Side-chain substitutions in a nanobody against a Rhodocyclales ATPase

The target was an ATPase from Rhodocyclales, or possibly one domain of it: MSRHSKATSSHPVRHDRLIQEHRHDPYAERAKPAEPAACPDCGAVFHGGRWRQGTAAADAHARVCPACKRVRDKFPAGVVMIGGEFGAAEKDEYLRLIEHEANAEGGEHAIERIMDIDEEDGTLVVTTTGVHLARRIGEALQHAHRGLLEFKYSDSECFVRVYFWH

The starting binder was this nanobody, numbered sequentially rather than by an antibody scheme: QVQLVESGGGLVQSGDSLRLSCTASGRTFGIYIMGWYRQAPGKRRELVADIILRKYLKYADSVKGRFTISRDNTKDTVYLQMNSLKPEDTAVYYCNAQGNTPRLNYWGKGTQVTVSS

Co-folded model of the target and the binder:
């Protein structure tokens, strides 16, 4: 099992893809909402030019945040597919890692969240509202469980597919 | 192996509609993403629409609001309803199916859609 060869091939494009993600994200806001604003769906607050967790002012006007727009549209930015042979204990560990990464990312970026976690035909499938969270989940799985990790970023959209094979 | 067979292409006028279909056969177990790509002469193949786990729908910006992807309950057939067609939609449309590794990636032979002005 070669963790370093997969990580090397996956990691070199990260900074370039982050720049392209911001330019190509159909849910990126072209005009910033007037402050104070709060998302009526999740409660995130737009303050200081970005969406954050926080307490909305009583007079904050409603503006659906980019993450909740993706949830409403069922339009994920990331898909993590966890496959291979794993038992119940390993599955529980994967789910705990996924939640840990989501909580850590959400504290920094309120618009990076899990949309859903599904299981079909022995594969766990995680959908996210942001590319960074999907990438972090894949990296956390690779670090903890010694699987094969691969990334496929879209050339023209803010979208990533993350494959982890145990 | 999975084989994908597209149908429904043709020559139409601007403003018309077409419905493409793609039927998967073979070992379709483990297919999680199905969708449509298109390629116009001299251009790269581009995503048109995907359906993920039968419930998440992604569309290219150029087709959003005009095209609709759907999948029947058997999960062996996906459709692309193309309304308000424009000459810019002229391309070969390819069905795509993807599994849980990048190597499980299957393509149809494509179907030509030509939209005249």

Every structure and binding outcome here was a computed prediction, not a measurement.

The first variant had proline in place of Ile33, in the binder's CDR1, and with it the binder was expected to bind less tightly. The isoleucine had rested against target Met81, whereas the proline variant could not be placed on the target with confidence. Proline restricts the backbone and lacks an amide hydrogen, so it may have disturbed the shape of the loop. The starting design remained the baseline.

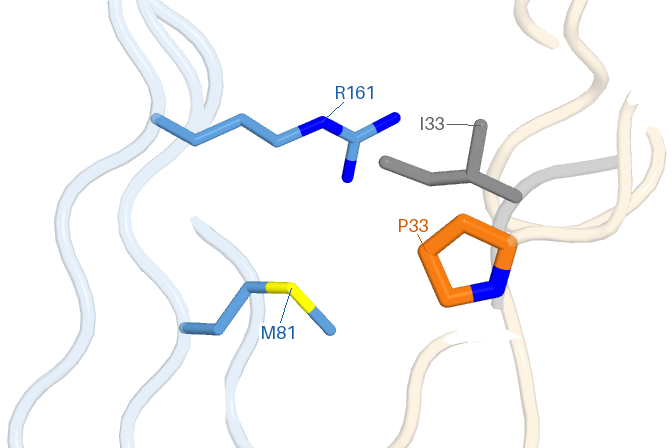
Proline in place of binder Ile33, with the old side chain in gray, the new one in orange, and target Met81 and Arg161 in blue. These views use one predicted model apiece and draw its polar contacts as dashes; a bond that most other predictions lack is treated as absent in the text.

Where aspartate stood in place of Asn105, in CDR3, the binder's predicted affinity climbed. The asparagine had made no lasting contact with the target, but the aspartate formed a salt bridge with target Lys152. These side chains are nearly the same shape, so the added negative charge was the likely source of the gain, which came even though binder Ile52 lost contact with target Val79. This variant became the baseline.

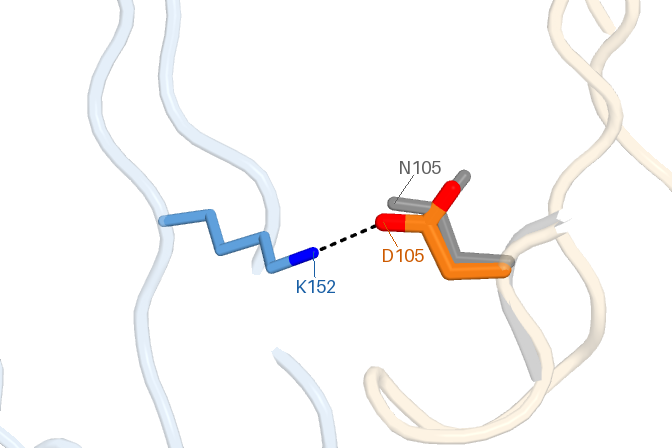
Aspartate in place of binder Asn105, shown with target Lys152.

Methionine in place of Thr101, also in CDR3, seemed to hurt predicted binding. The threonine had lain against target Trp165, and with methionine no reliable bound arrangement emerged. A long, flexible side chain may have fitted poorly where a short, branched one had sat, though there were no contacts against which to check that idea. Thr101 stayed.

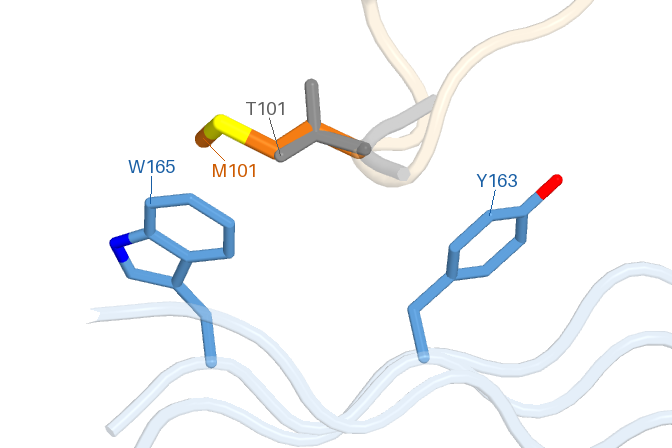
Methionine in place of binder Thr101, shown with target Tyr163 and Trp165.

With threonine in place of the recently acquired Asp105, the binder was expected to bind less tightly than the baseline. The salt bridge to target Lys152 disappeared, and threonine found no steady partner. Contacts gained elsewhere, from binder Ile33 to target Arg161 and from binder Ile52 to target Val79, did not make up the difference. Neutral asparagine and threonine had now both fallen short of aspartate, which strengthened the case for a negative charge here. Asp105 was kept.

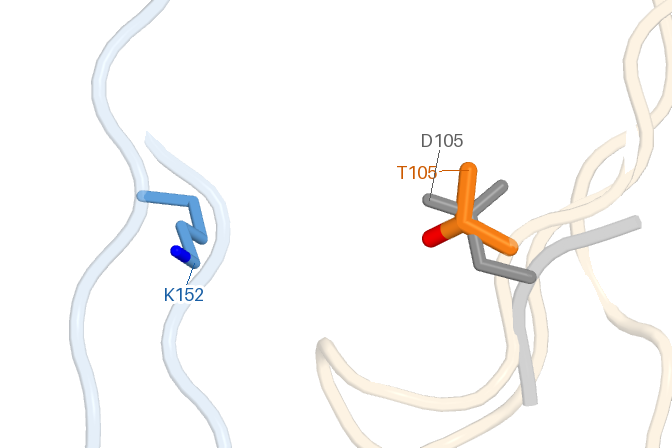
Threonine in place of binder Asp105, shown with target Lys152.

Where arginine was put in place of Lys58, in CDR2, modelled affinity climbed sharply. The lysine had touched target Phe75, Glu157 and Phe159 and formed a salt bridge with the glutamate. Arginine stayed against the phenylalanines, gave up the salt bridge and brought its positive charge near target Arg161. Its flat guanidinium group can lie well against aromatic rings, but the electrostatic changes looked unfavorable, and the contacts did not explain so large a gain. Arg58 joined Asp105 in the baseline.

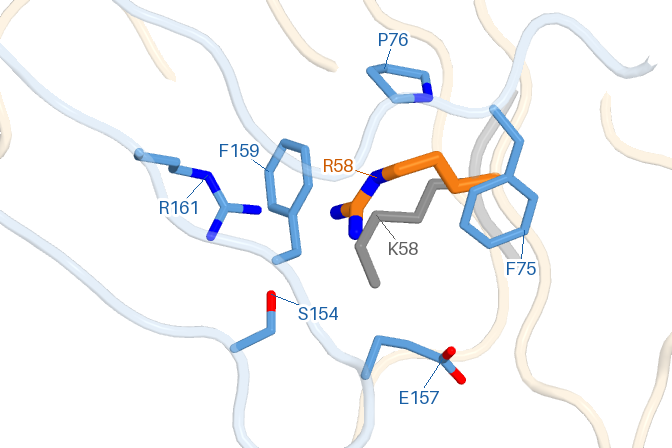
Arginine in place of binder Lys58, shown with target residues including Phe75, Glu157, Phe159 and Arg161.

Tryptophan in place of Tyr56, in CDR2, appeared to help computed binding. The tyrosine had nestled among target Lys74, Pro76, Met115 and Thr127, with a hydrogen bond to Thr127. Tryptophan lost that bond but kept the packing and extended it to target Asp116, suggesting that the larger ring covered this patch better. Changes elsewhere may also have contributed: binder Lys75, in the framework, gained a salt bridge to target Glu120, and binder Asp61 no longer sat near the like charge of target Glu157, although binder Gln98 lost a hydrogen bond to target Tyr163. Trp56 was carried forward.

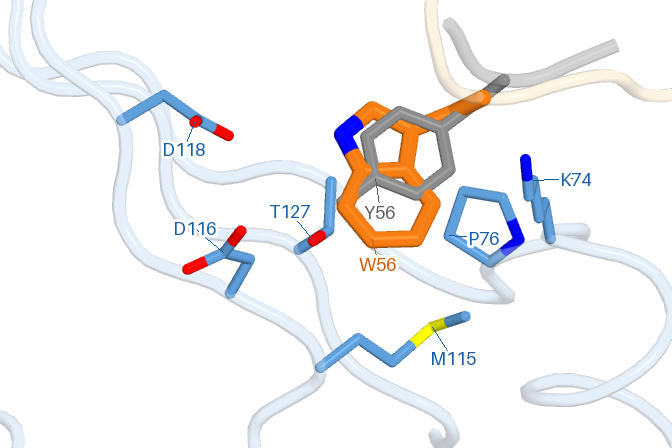
Tryptophan in place of binder Tyr56, shown with target Lys74, Pro76, Met115, Asp116, Asp118 and Thr127.

With aspartate in place of Gly99, in CDR3, the binder was predicted to hold the target less tightly. Either residue only grazed target Met81 and Tyr163. Binder Tyr32 lost contact with target Val125, while binder Ile33, Asn100 and Pro102 gained contacts, so the interface offered no clear explanation. Possibly the loop needed glycine's backbone freedom, or the new charge was costly without a partner. The baseline kept Gly99.

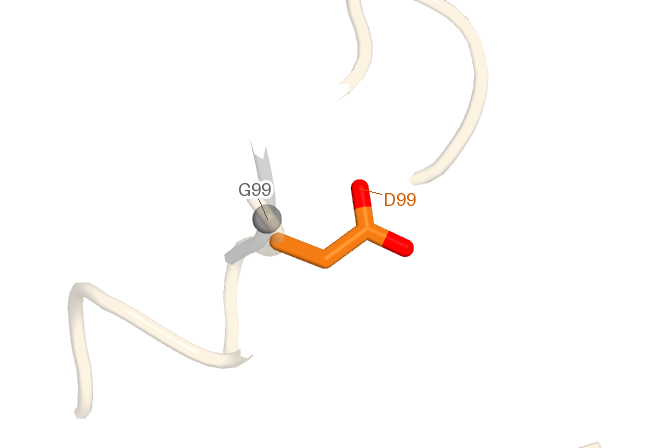
Aspartate in place of binder Gly99, with no target residue near enough to be drawn.

Where isoleucine stood in place of Asn100, the next residue in CDR3, predicted affinity fell steeply. The asparagine had leaned on target Met81 and hydrogen-bonded to target Thr123. Isoleucine, whose side chain cannot form hydrogen bonds, met target Trp165 instead. Binder Tyr32 also parted from target Val125, and binder Lys75 from target Glu120, and new backbone hydrogen bonds from binder Gly99 and Pro102 did not compensate. The site probably favored a small polar group able to pair with Thr123, and Asn100 was retained.

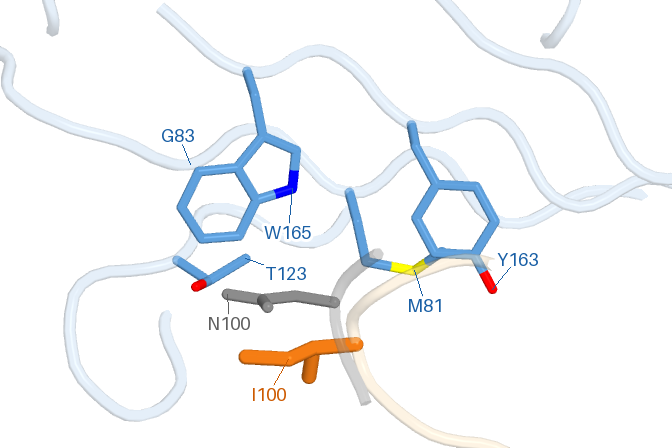
Isoleucine in place of binder Asn100, shown with target Met81, Gly83, Thr123, Tyr163 and Trp165.

Glutamine in place of Arg58 seemed not to matter for modelled binding. It kept the contact with target Phe75 and lost that with Phe159, while hydrogen-bonding to the backbone of target Pro76 and to target Arg161, where arginine had faced a like charge. Other contacts came and went around the interface, and the gains and losses may have balanced. A positive charge was apparently not required at this CDR2 position. The baseline kept Arg58.

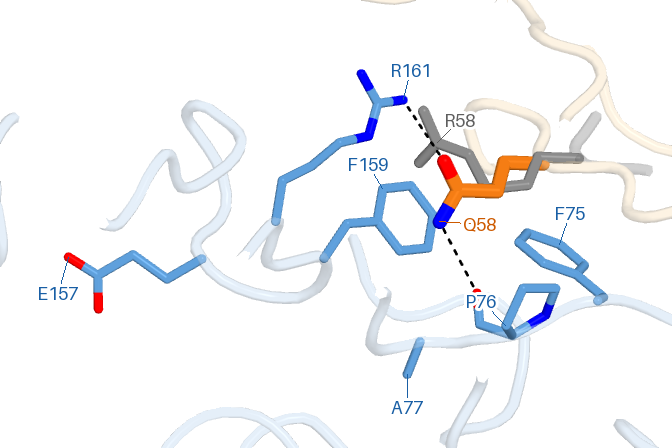
Glutamine in place of binder Arg58, shown with target residues including Phe75, Pro76, Phe159 and Arg161.

With arginine in place of Lys55, in CDR2, the binder was expected to bind about as tightly as before. Arginine reproduced the lysine's salt bridges to target Asp116 and Asp118, as one cation replacing another often does. It added some packing against Asp116, and binder Asn100 reached target Trp165, with no evident benefit. Lys55 stayed.

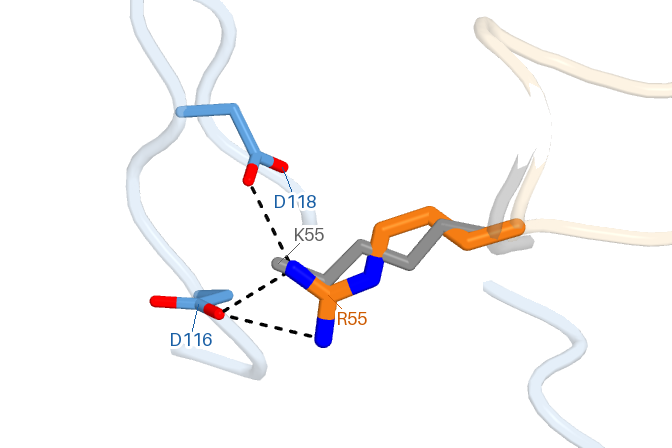
Arginine in place of binder Lys55, shown with target Asp116 and Asp118.

The next variant combined isoleucine in place of Tyr32, in CDR1, with threonine in place of Leu57, in CDR2, and its predicted affinity climbed. Isoleucine covered the same target residues as the tyrosine, Met81, Glu120, Thr123 and Val125, but gave up the hydrogen bonds to Thr123 and the Glu120 backbone. Threonine preserved the leucine's backbone-to-backbone hydrogen bond with target Lys74.

Elsewhere, target Asp121 gained a hydrogen bond from the backbone of binder Gly30 and a salt bridge from binder Lys75. Binder Asn100 settled against target Thr123, while binder Ile33 left target Met81. The smaller residue at position 32 may have let CDR1 sit closer to the target, but neither substitution was tried alone, so neither could be given the credit. Both entered the baseline.

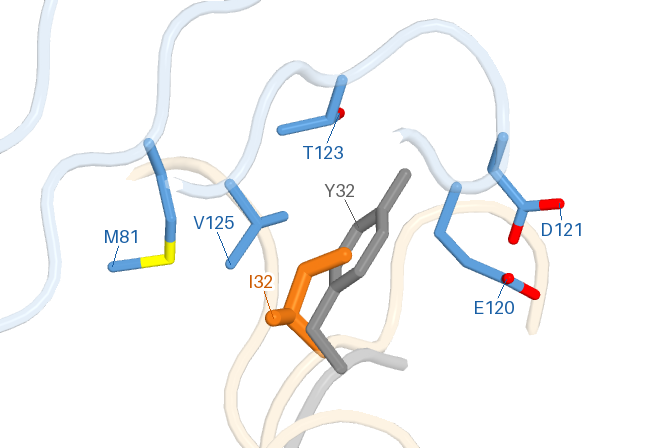
Isoleucine in place of binder Tyr32, shown with target Met81, Glu120, Asp121, Thr123 and Val125.

Histidine in place of Lys55 appeared to make little difference to computed binding. The shorter, mostly neutral side chain lost the salt bridges to target Asp116 and Asp118 and only brushed target Lys74. Binder Arg54 and Lys75 also lost their bridges to target Glu120, and binder Trp56 a hydrogen bond to target Asp118, while binder Asp50 gained a bridge to target Arg161. The contacts alone would have suggested a loss. Salt bridges can contribute little overall because charged groups must shed water to pair, which may have applied here. The baseline was unchanged.

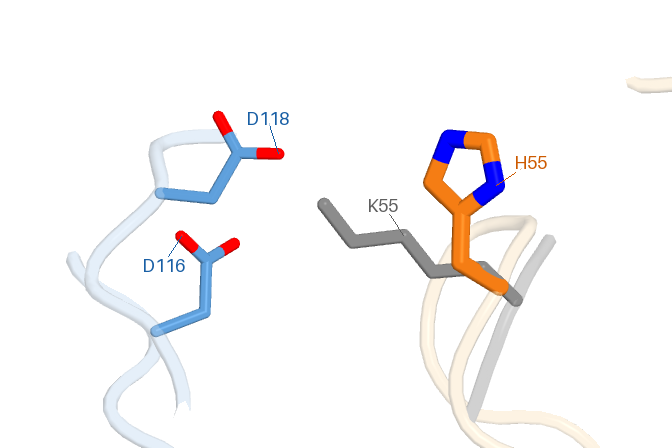
Histidine in place of binder Lys55, shown with target Asp116 and Asp118.

With isoleucine in place of Arg58, the binder was expected to bind about as tightly as the baseline. Isoleucine kept the packing against target Phe75 and Phe159, added Pro76 and Glu157, and removed the like charge beside target Arg161. Among several shifts elsewhere, binder Asp50 gained a salt bridge to Arg161 and binder Asp105 lost its bridge to target Lys152, perhaps an even trade. Arginine, glutamine and isoleucine had thus fared alike. All touched Phe75, but so had lysine, whose disadvantage remained unexplained. Arg58 was kept.

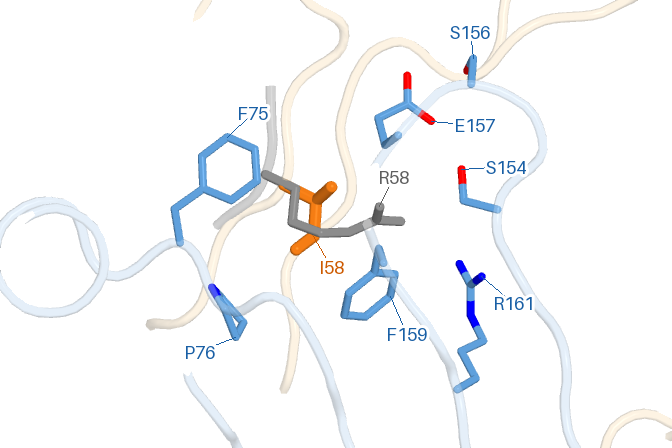
Isoleucine in place of binder Arg58, shown with target residues including Phe75, Pro76, Glu157, Phe159 and Arg161.

Where tyrosine was put in place of Ile52, in CDR2, modelled affinity dropped sharply. The isoleucine had fitted against target Val79 and Phe159, whereas tyrosine kept Val79 but exchanged Phe159 for Pro76. Binder Ile32 also lost touch with target Val125, and binder Trp56 lost its hydrogen bond to target Asp118. The long ring with its polar tip was probably a poor fit for this hydrophobic spot and may have displaced its neighbors. Ile52 stayed.

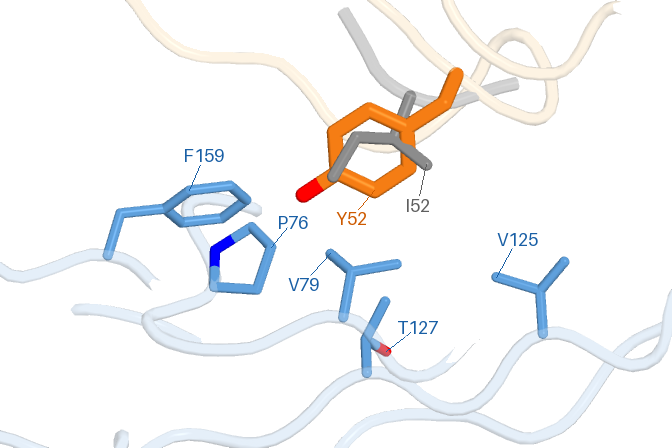
Tyrosine in place of binder Ile52, shown with target Pro76, Val79, Val125, Thr127 and Phe159.

Serine in place of Phe29, in CDR1, seemed not to affect predicted binding. The phenylalanine had lain against target Asp121, which serine scarcely reached. A nonpolar ring has little to gain from a carboxylate, so the lost contact was probably worth little. The substitution was not adopted.

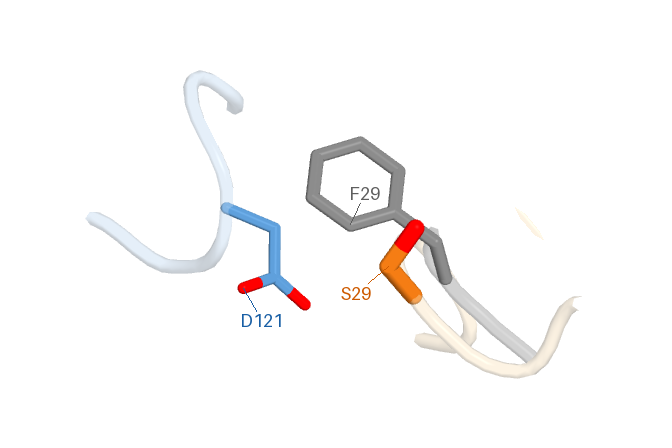
Serine in place of binder Phe29, shown with target Asp121.

With isoleucine in place of Phe29, the binder was again expected to bind about as tightly. Isoleucine rested against target Asp121 as the ring had. Aromatic, aliphatic and small polar side chains had all given similar results, suggesting that this side chain contributed little to the interface. The baseline kept Phe29.

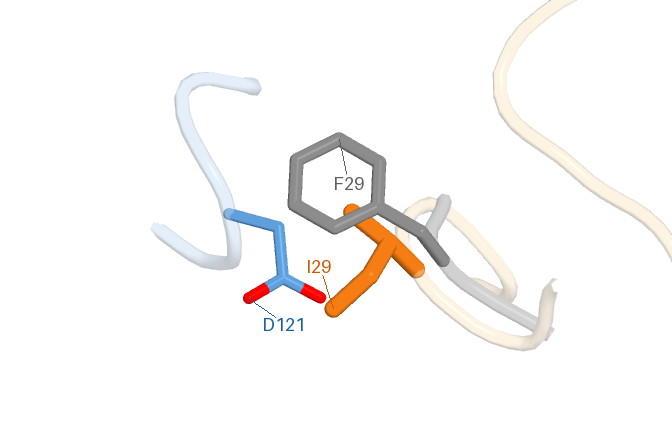
Isoleucine in place of binder Phe29, shown with target Asp121.

The best design overall carried Ile32, Trp56, Thr57, Arg58 and Asp105. Its interface was modelled with confidence, and it was predicted to bind far more tightly than the starting nanobody.

Its sequence was: QVQLVESGGGLVQSGDSLRLSCTASGRTFGIIIMGWYRQAPGKRRELVADIILRKWTRYADSVKGRFTISRDNTKDTVYLQMNSLKPEDTAVYYCNAQGNTPRLDYWGKGTQVTVSS

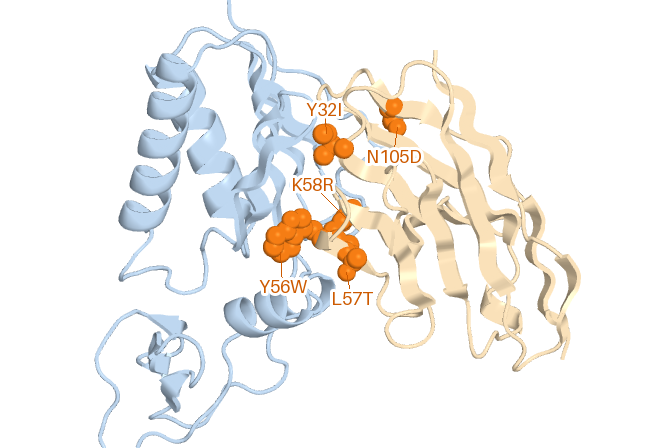
The whole final complex, with the target in pale blue, the binder in pale orange and the side chains that differ from the start as orange spheres.

Taken together, the predictions favored a binder whose CDR2 fitted closely against the target's nonpolar side chains. That meant isoleucine at binder position 52 against target Val79 and Phe159, and a broad tryptophan ring at 56 over target Lys74, Pro76, Met115 and Thr127. At binder position 58, beside target Phe75, arginine was strongly preferred to lysine, and glutamine or isoleucine served about as well as arginine. Isoleucine at 32, against target Met81 and Val125, and threonine at 57 were favored as a pair.

In CDR3, the predictions favored small or polar residues: glycine at 99, asparagine at 100 to hydrogen-bond with target Thr123, threonine at 101 against target Trp165, and aspartate at 105 facing target Lys152. Binder positions 29 and 55 tolerated every replacement tried. The substitutions most strongly disfavored were a bulky tyrosine at 52 and a nonpolar isoleucine at 100, followed by proline at 33, aspartate at 99, methionine at 101 and a neutral asparagine or threonine at 105.